Biochemist: A lone histidine sits among the largely hydrophobic residues of this site, on an ImmA/IrrE family metallo-endopeptidase from an unclassified Paenibacillus.

The target sequence is: MVYDLLLQKAHLLLIEVIERPLVGKLKGIYADRVICIDSRLETKTEKACTLVEEIGHHETSAGDILDQNTVEKRKQEKRAKNWGYEELVPLSAFLLGHEAGVRNIYEFAELIGVTDDFLINAIDHYWEVYGPCTVYKPGNDEYIIYFDPVAVIKIFK

The starting minibinder, 64 residues long, is: MERTFRLRIPVDGEVLEIEVTTFELDDDAALEFIKEVAYKLAEELFEEIIEENGGDVELFIERR

The two are predicted to dock like this:
Amino acid sequence: MVYDLLLQKAHLLLIEVIERPLVGKLKGIYADRVICIDSRLETKTEKACTLVEEIGHHETSAGDILDQNTVEKRKQEKRAKNWGYEELVPLSAFLLGHEAGVRNIYEFAELIGVTDDFLINAIDHYWEVYGPCTVYKPGNDEYIIYFDPVAVIKIFK
Amino acid sequence: MERTFRLRIPVDGEVLEIEVTTFELDDDAALEFIKEVAYKLAEELFEEIIEENGGDVELFIERR
Repeated sequence: MVYDLLLQKAHLLLIEVIERPLVGKLKGIYADRVICIDSRLETKTEKACTLVEEIGHHETSAGDILDQNTVEKRKQEKRAKNWGYEELVPLSAFLLGHEAGVRNIYEFAELIGVTDDFLINAIDHYWEVYGPCTVYKPGNDEYIIYFDPVAVIKIFK
Repeated sequence: MERTFRLRIPVDGEVLEIEVTTFELDDDAALEFIKEVAYKLAEELFEEIIEENGGDVELFIERR
């Protein structure tokens, strides 16, 4: 399960993860090497997507803790989220979707163990980074990955 | 129903072979996208041959 792997990663990073009901719409919070995941989340998949973002806050936080205005807070949140997208949806994940012959985004999300929304946001992130497509060459293979529409092209030598 | 299409593009006595999976498009839109990709790849890789054939490339498309 993706969630269990992320718990193991948090443990190796010396991060304590607890599950408690949180208030309002809050799904997770990170502070000082402690992550709290909202126990009201219905699935381990939702918890995994939340946990990876909170680990992202740990991984992407600046060394100094500073008062942040609204713009700086949004940039930090975006960095943490982007880290999580690349962690759970690396470019190699698209190759897994291609090899499995997934028929749509929902099957793709199920295959890699993320929520539909998380996957859509990860794809949007890659579009911002690379534009409409990028070349990906693992080993001796060559692929072109498209982000809008989402497609994978394997090129045979 | 499988959504992976295998294309063979015969160019200059050789065959460019690709496999395409689309994750968002229905079958008709996927086929149109795949034809556009195949033409673009053939053009970029074999532009001289495309010009000699009057801008057409024979495509063999099969669902995997």

How do they fit together?

Structural biologist: Every structure and binding effect here is a computed estimate, presumably reasonable but never measured. The binder's second strand pairs with a target strand, with binder E17, E19 and T21 making backbone hydrogen bonds to target F156, K154 and V152. T21 also hydrogen-bonds to that histidine, H98. The binder's following loop carries F23, E24 and L25, and its helix lays F33 and V37 against the target. The best design so far serves as the template for each mutation.

Biochemist: How would E17L, T21I and L41A change the binder's engagement with the target?

Structural biologist: They weaken predicted engagement, and no reliable pose emerges. Isoleucine lacks the hydroxyl that T21 can offer target H98, while alanine shortens a helix residue that grazes target I144 and I153. Either could matter, as could replacing E17 beside target F156.

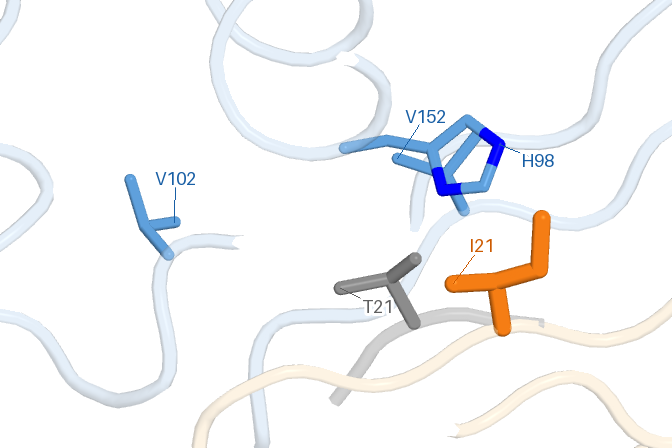
T21I is shown with target H98, V102 and V152, with the old side chain gray, the new one orange and target residues blue. Dashes in these pictures mark polar contacts in a single prediction; only those that persist from model to model count as bonds in the text.

Biochemist: What is the expected binding outcome of L25Y?

Structural biologist: Probably unchanged binding, so the template stays. In the binder loop, leucine rests on target P149, whereas tyrosine lies against target N104 and Y106. Binder F23 and E24 lose their contacts with target I105, which suggests a roughly even trade.

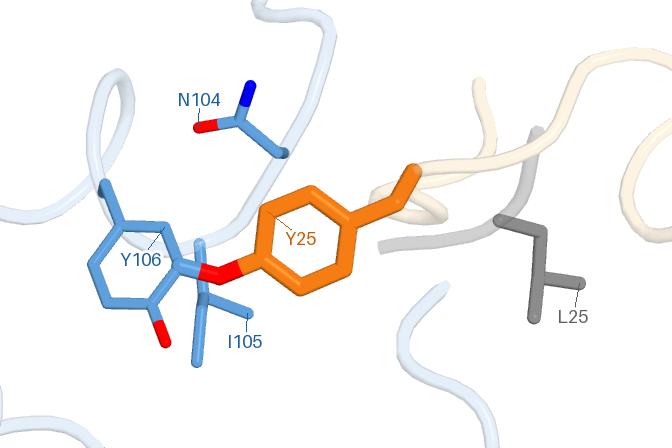
L25Y is shown near target N104, I105 and Y106, with the old binder laid onto the new pose.

Biochemist: Is the interaction likely to be reinforced by E19Y, T21F and L25I?

Structural biologist: No, it is predicted to be undermined, and the binder's placement becomes uncertain. The template's E19 lies on target F156, T21 on H98 and L25 on P149. Aromatic rings may crowd the paired strands, but no single mutation can be blamed.

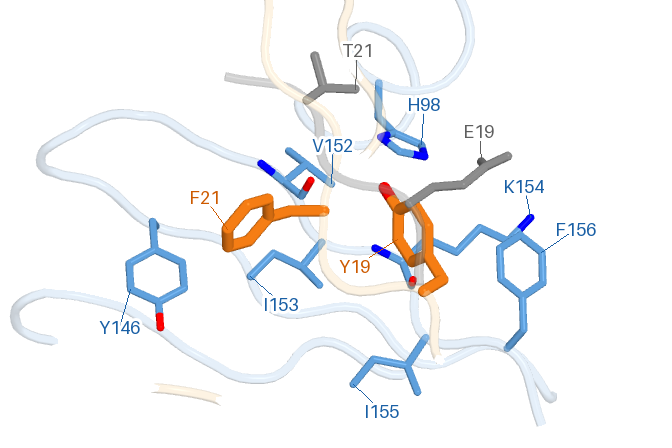
T21F and E19Y are laid onto the earlier pose, near target H98, V152, K154 and F156.

Biochemist: Are E17V, I18E and E19W favourable for binding?

Structural biologist: No, the prediction is unfavourable, with no dependable arrangement of the complex. All three alter the pairing strand. Binder I18 normally sits against target I153 and I155, so a charge there is a plausible cost, though its neighbours change too.

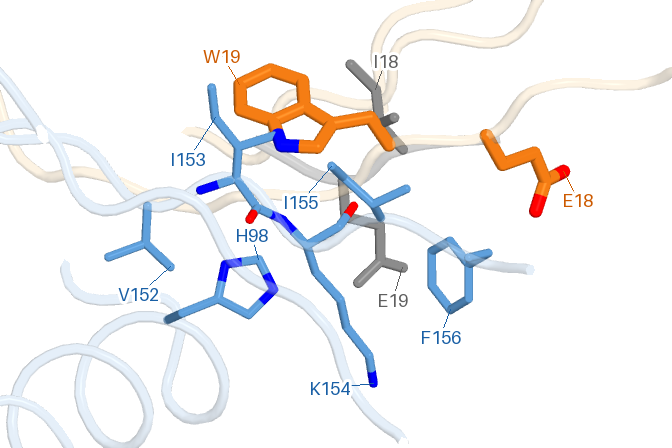
E19W and I18E are laid onto the earlier pose, beside target H98 and V152 through F156.

Biochemist: What consequence does V37L have for binding?

Structural biologist: Modelled binding becomes weaker. V37, in the binder helix, touches target I153, and with leucine there is no trustworthy pose. Both are hydrophobic, so I infer that leucine's extra length or different branching fits poorly.

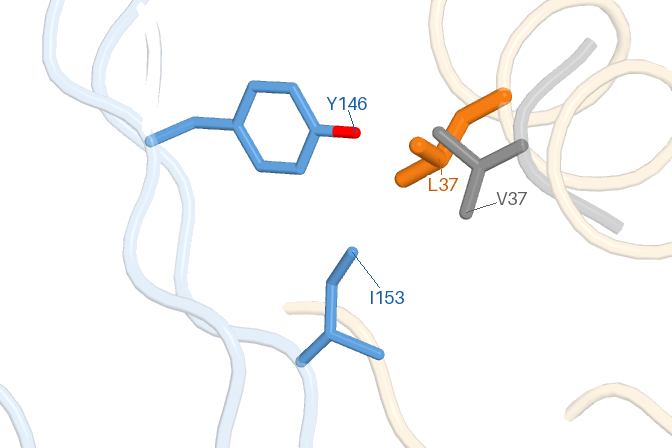
V37L is shown with target Y146 and I153.

Biochemist: Is the design with P10S, F23N and I50K a stronger or weaker binder than the template?

Structural biologist: Weaker in the prediction, with its position unresolved. Binder P10 and I50 have no steady target contact, but F23 nestles among target G97, V102, F108, V150 and V152. A small polar amide probably suits that greasy pocket badly, although the other mutations could disturb the fold.

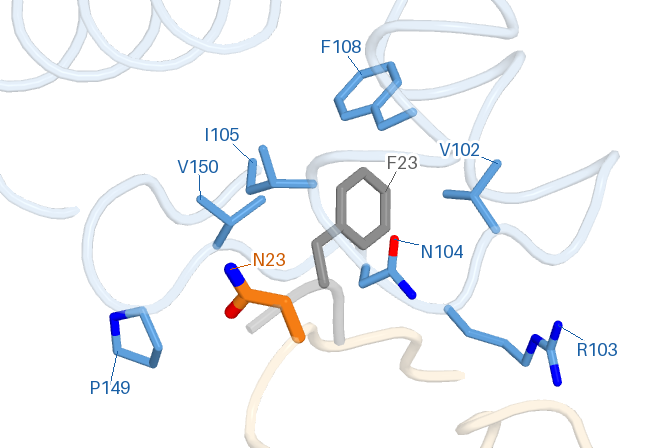
F23N is shown among target V102, I105, F108 and V150.

Biochemist: How would E19Q change engagement?

Structural biologist: It leaves predicted engagement about the same and is not kept. Glutamine preserves the backbone bond to target K154 and the contact with F156, and also touches H98, while some binder loop contacts drop away. The charge at this strand position seems dispensable.

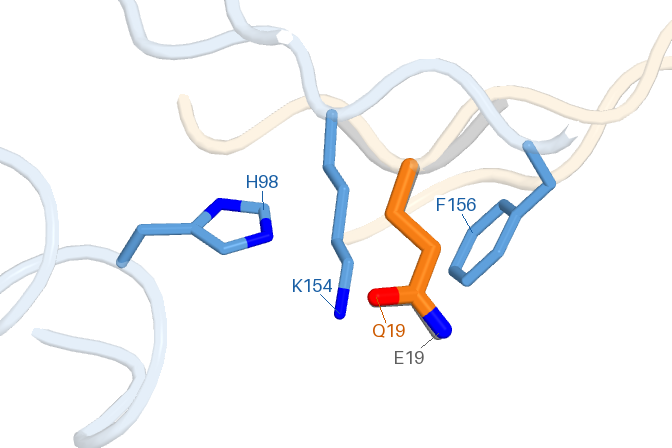
E19Q is shown with target H98, K154 and F156.

Biochemist: What outcome is expected from F23L?

Structural biologist: Improved binding is predicted, and this becomes the template. Leucine keeps target V102, F108 and V150, gives up G97, V152 and the backbone bond to I105, and meets R103 and N104. Binder E24 shifts from target V150 toward N104 and hydrogen-bonds to the backbones of R103 and I105. A smaller hydrophobic side chain may let the loop settle more comfortably.

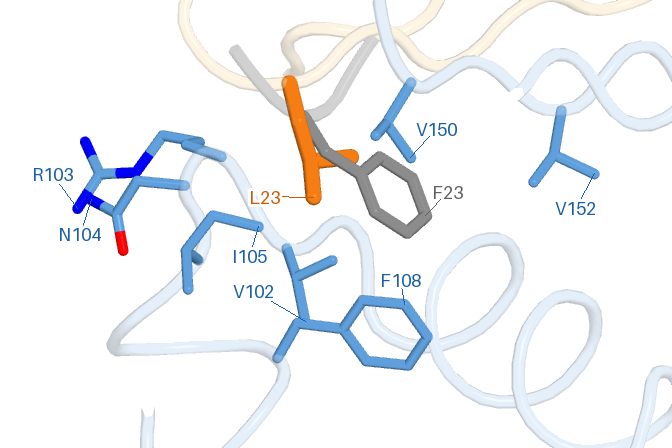
F23L is shown among target V102, R103, N104, F108 and V150.

Biochemist: Are R6F, E19Y and E24S likely to reinforce the interaction?

Structural biologist: No, they are predicted to undermine it severely, leaving no credible pose. In the template, R6 skims target F156, E19 lies against H98 and F156, and E24 engages R103 through I105. Serine may be too short or the rings too bulky, but these effects cannot be separated.

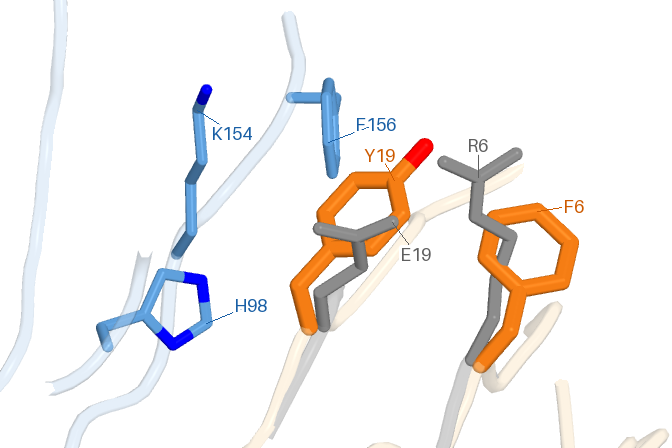
E19Y and R6F are laid onto the earlier pose, near target H98, K154 and F156.

Biochemist: Is L23A a favourable change?

Structural biologist: No, it is computed to be strongly unfavourable, and the binder cannot be placed reliably. A methyl group presumably leaves empty much of the space that leucine fills between target V102, F108 and V150.

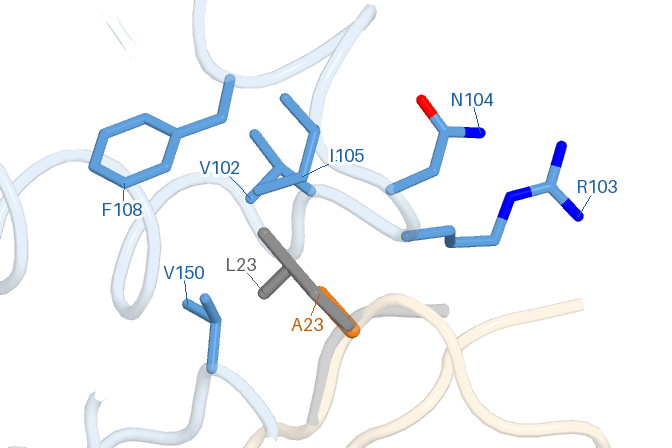
L23A is shown with target V102, F108 and V150.

Biochemist: What does E24K do to binding?

Structural biologist: Predicted binding becomes far weaker, with no settled pose. Glutamate in this loop can accept a hydrogen bond from the backbone of target I105. Lysine's side chain cannot, and it would bring positive charge near target R103, which may be the greater problem.

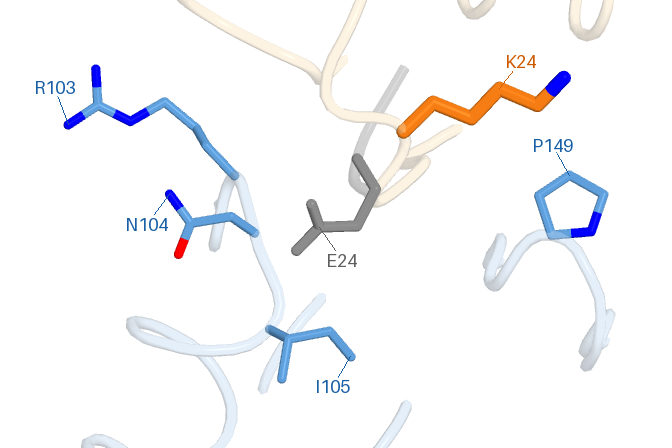
E24K is shown with target R103, N104, I105 and P149.

Biochemist: Is the L23Q design stronger or weaker than the template?

Structural biologist: Far weaker, as modelled. Glutamine keeps the backbone bond to target V150 and still touches R103 and N104, but loses V102 and F108. Since it is about leucine's size, this points to a need for hydrophobic character in the pocket.

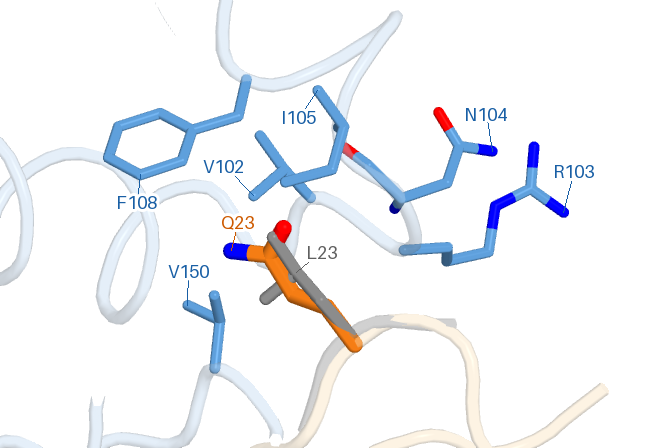
L23Q is shown among target V102, R103, N104, F108 and V150.

Biochemist: How would T22V, E24V and Y39Q change engagement?

Structural biologist: They weaken computed engagement. Binder position 22 remains a glancing contact, and 39 has no steady contact either way. V24 makes a backbone bond to target I105 but lacks glutamate's other interactions, and binder L25 leaves target P149. Losing the polar side chain at 24 is a possible cause, though it is not isolated.

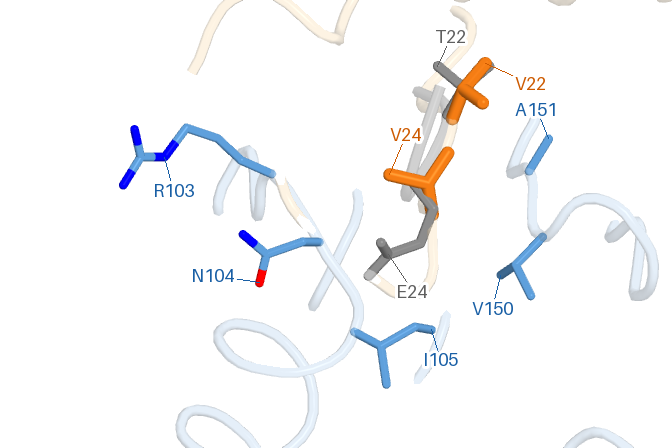
E24V and T22V are shown with target R103, N104, I105, V150 and A151.

Biochemist: What is the expected outcome of L7V?

Structural biologist: Binding is expected to improve, so V7 joins L23 in the template. Neither residue at this position in the binder's first strand makes steady contact with the target, so the contacts do not explain the gain.

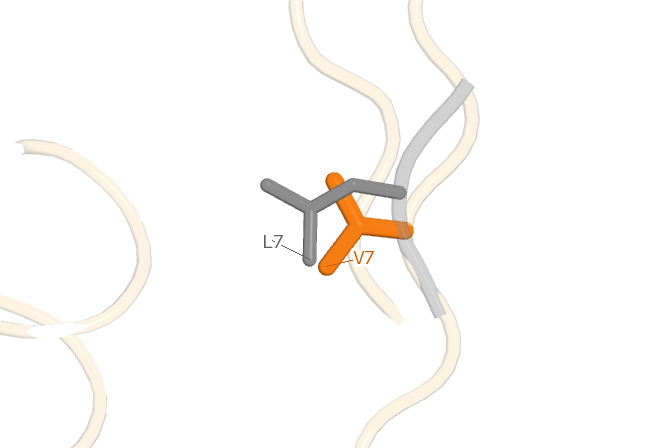
L7V is shown with no target residue close enough to be drawn.

Biochemist: Are T22V, L23F and L25D likely to reinforce the interaction?

Structural biologist: No, it is predicted to stay much as it is, and the template stands. V22 settles on target A151, and F23 reaches G97 and V152 again. D25 exchanges target P149 for a salt bridge and backbone bond with R103 and a hydrogen bond to N104. Meanwhile binder M1 and E24 lose contacts along that same target loop, so gains and losses may cancel.

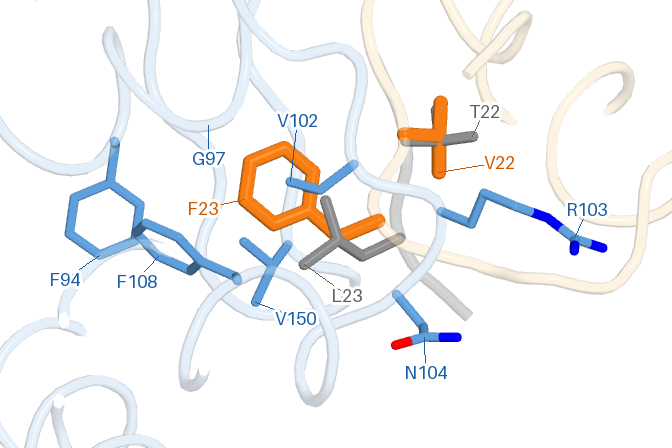
L23F and T22V are shown with target G97, V102, R103, F108 and V150.

Biochemist: Is L23F favourable on its own?

Structural biologist: No, it is unfavourable in the prediction. The ring adds target A151 and V152 but loses R103, and binder M1 and E24 lose their backbone bonds to R103. This again favours leucine, and implies that T22V and L25D together compensate for phenylalanine in the previous design.

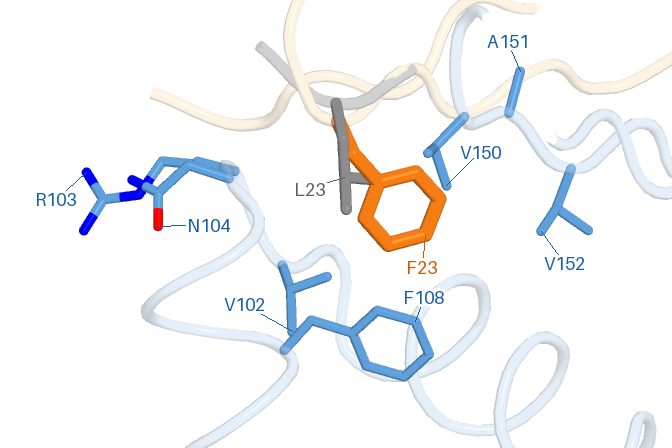
L23F is shown with target V102, R103, F108, A151 and V152.

Biochemist: What consequence do R8N, L23F and R63Q have?

Structural biologist: Modelled binding becomes weaker. Binder strand positions 8 and 63 have no steady target contact before or after. F23 sits as it does alone, and binder E24 loses its backbone bond to target R103, its contact with N104 and its hydrogen bond to I105. Removing the arginines apparently does not rescue phenylalanine.

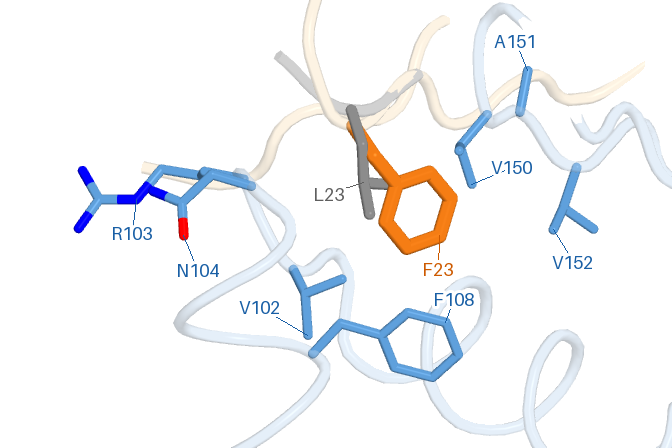
L23F is shown among target V102, N104, F108, V150 and V152.

Biochemist: Is the design with M1E, L16F and E24N stronger or weaker than the template?

Structural biologist: Stronger, by prediction, and all three are kept. In the binder's second strand, F16 rests on target I155, which leucine only brushes. N24 leaves target R103 through I105 to hydrogen-bond with the backbone of V150. E1 merely grazes target R103, losing methionine's backbone bond, while binder R64 gains a bond to the backbone of target H98. Fuller packing and an alternative loop anchor may both help, but no mutation earns the credit alone.

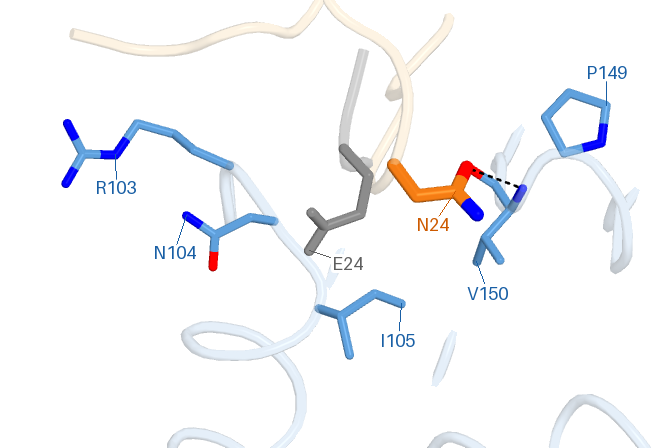
E24N is shown with target R103, N104, I105, P149 and V150.

Biochemist: Which design is best overall?

Structural biologist: That last one, which carries M1E, L7V, L16F, F23L and E24N. It is predicted to bind far better than the start, with a confidently modelled interface.

Its sequence is: EERTFRVRIPVDGEVFEIEVTTLNLDDDAALEFIKEVAYKLAEELFEEIIEENGGDVELFIERR

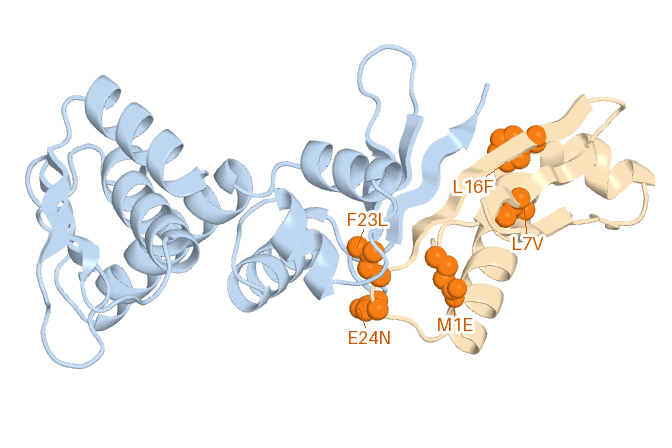
The whole final complex is shown with the target pale blue, the binder pale orange and side chains that differ from the start as orange spheres.

Biochemist: What does this target want from a binder?

Structural biologist: The predictions favour a strand whose positions 17, 19 and 21 pair with the backbone of target F156, K154 and V152, with a small polar threonine at 21 beside H98. Hydrophobic binder F16, I18 and V20 cover target I153 and I155, while helix residues F33, V37 and L41 cover the patch around target I144 and Y146.

The clearest preference is at binder position 23, where a medium-sized hydrophobic side chain suits the pocket of target V102, F108 and V150. Leucine does better than phenylalanine, and far better than alanine or glutamine. At 24, the favoured designs have glutamate or asparagine, each able to hydrogen-bond to the target backbone. Valine at 7 helps for reasons the interface does not reveal.

The predictions argue against lysine at 24 and leucine at 37. Less firmly, because those mutations come in groups, they also discourage a charge at 18 and bulky aromatics at 19 and 21.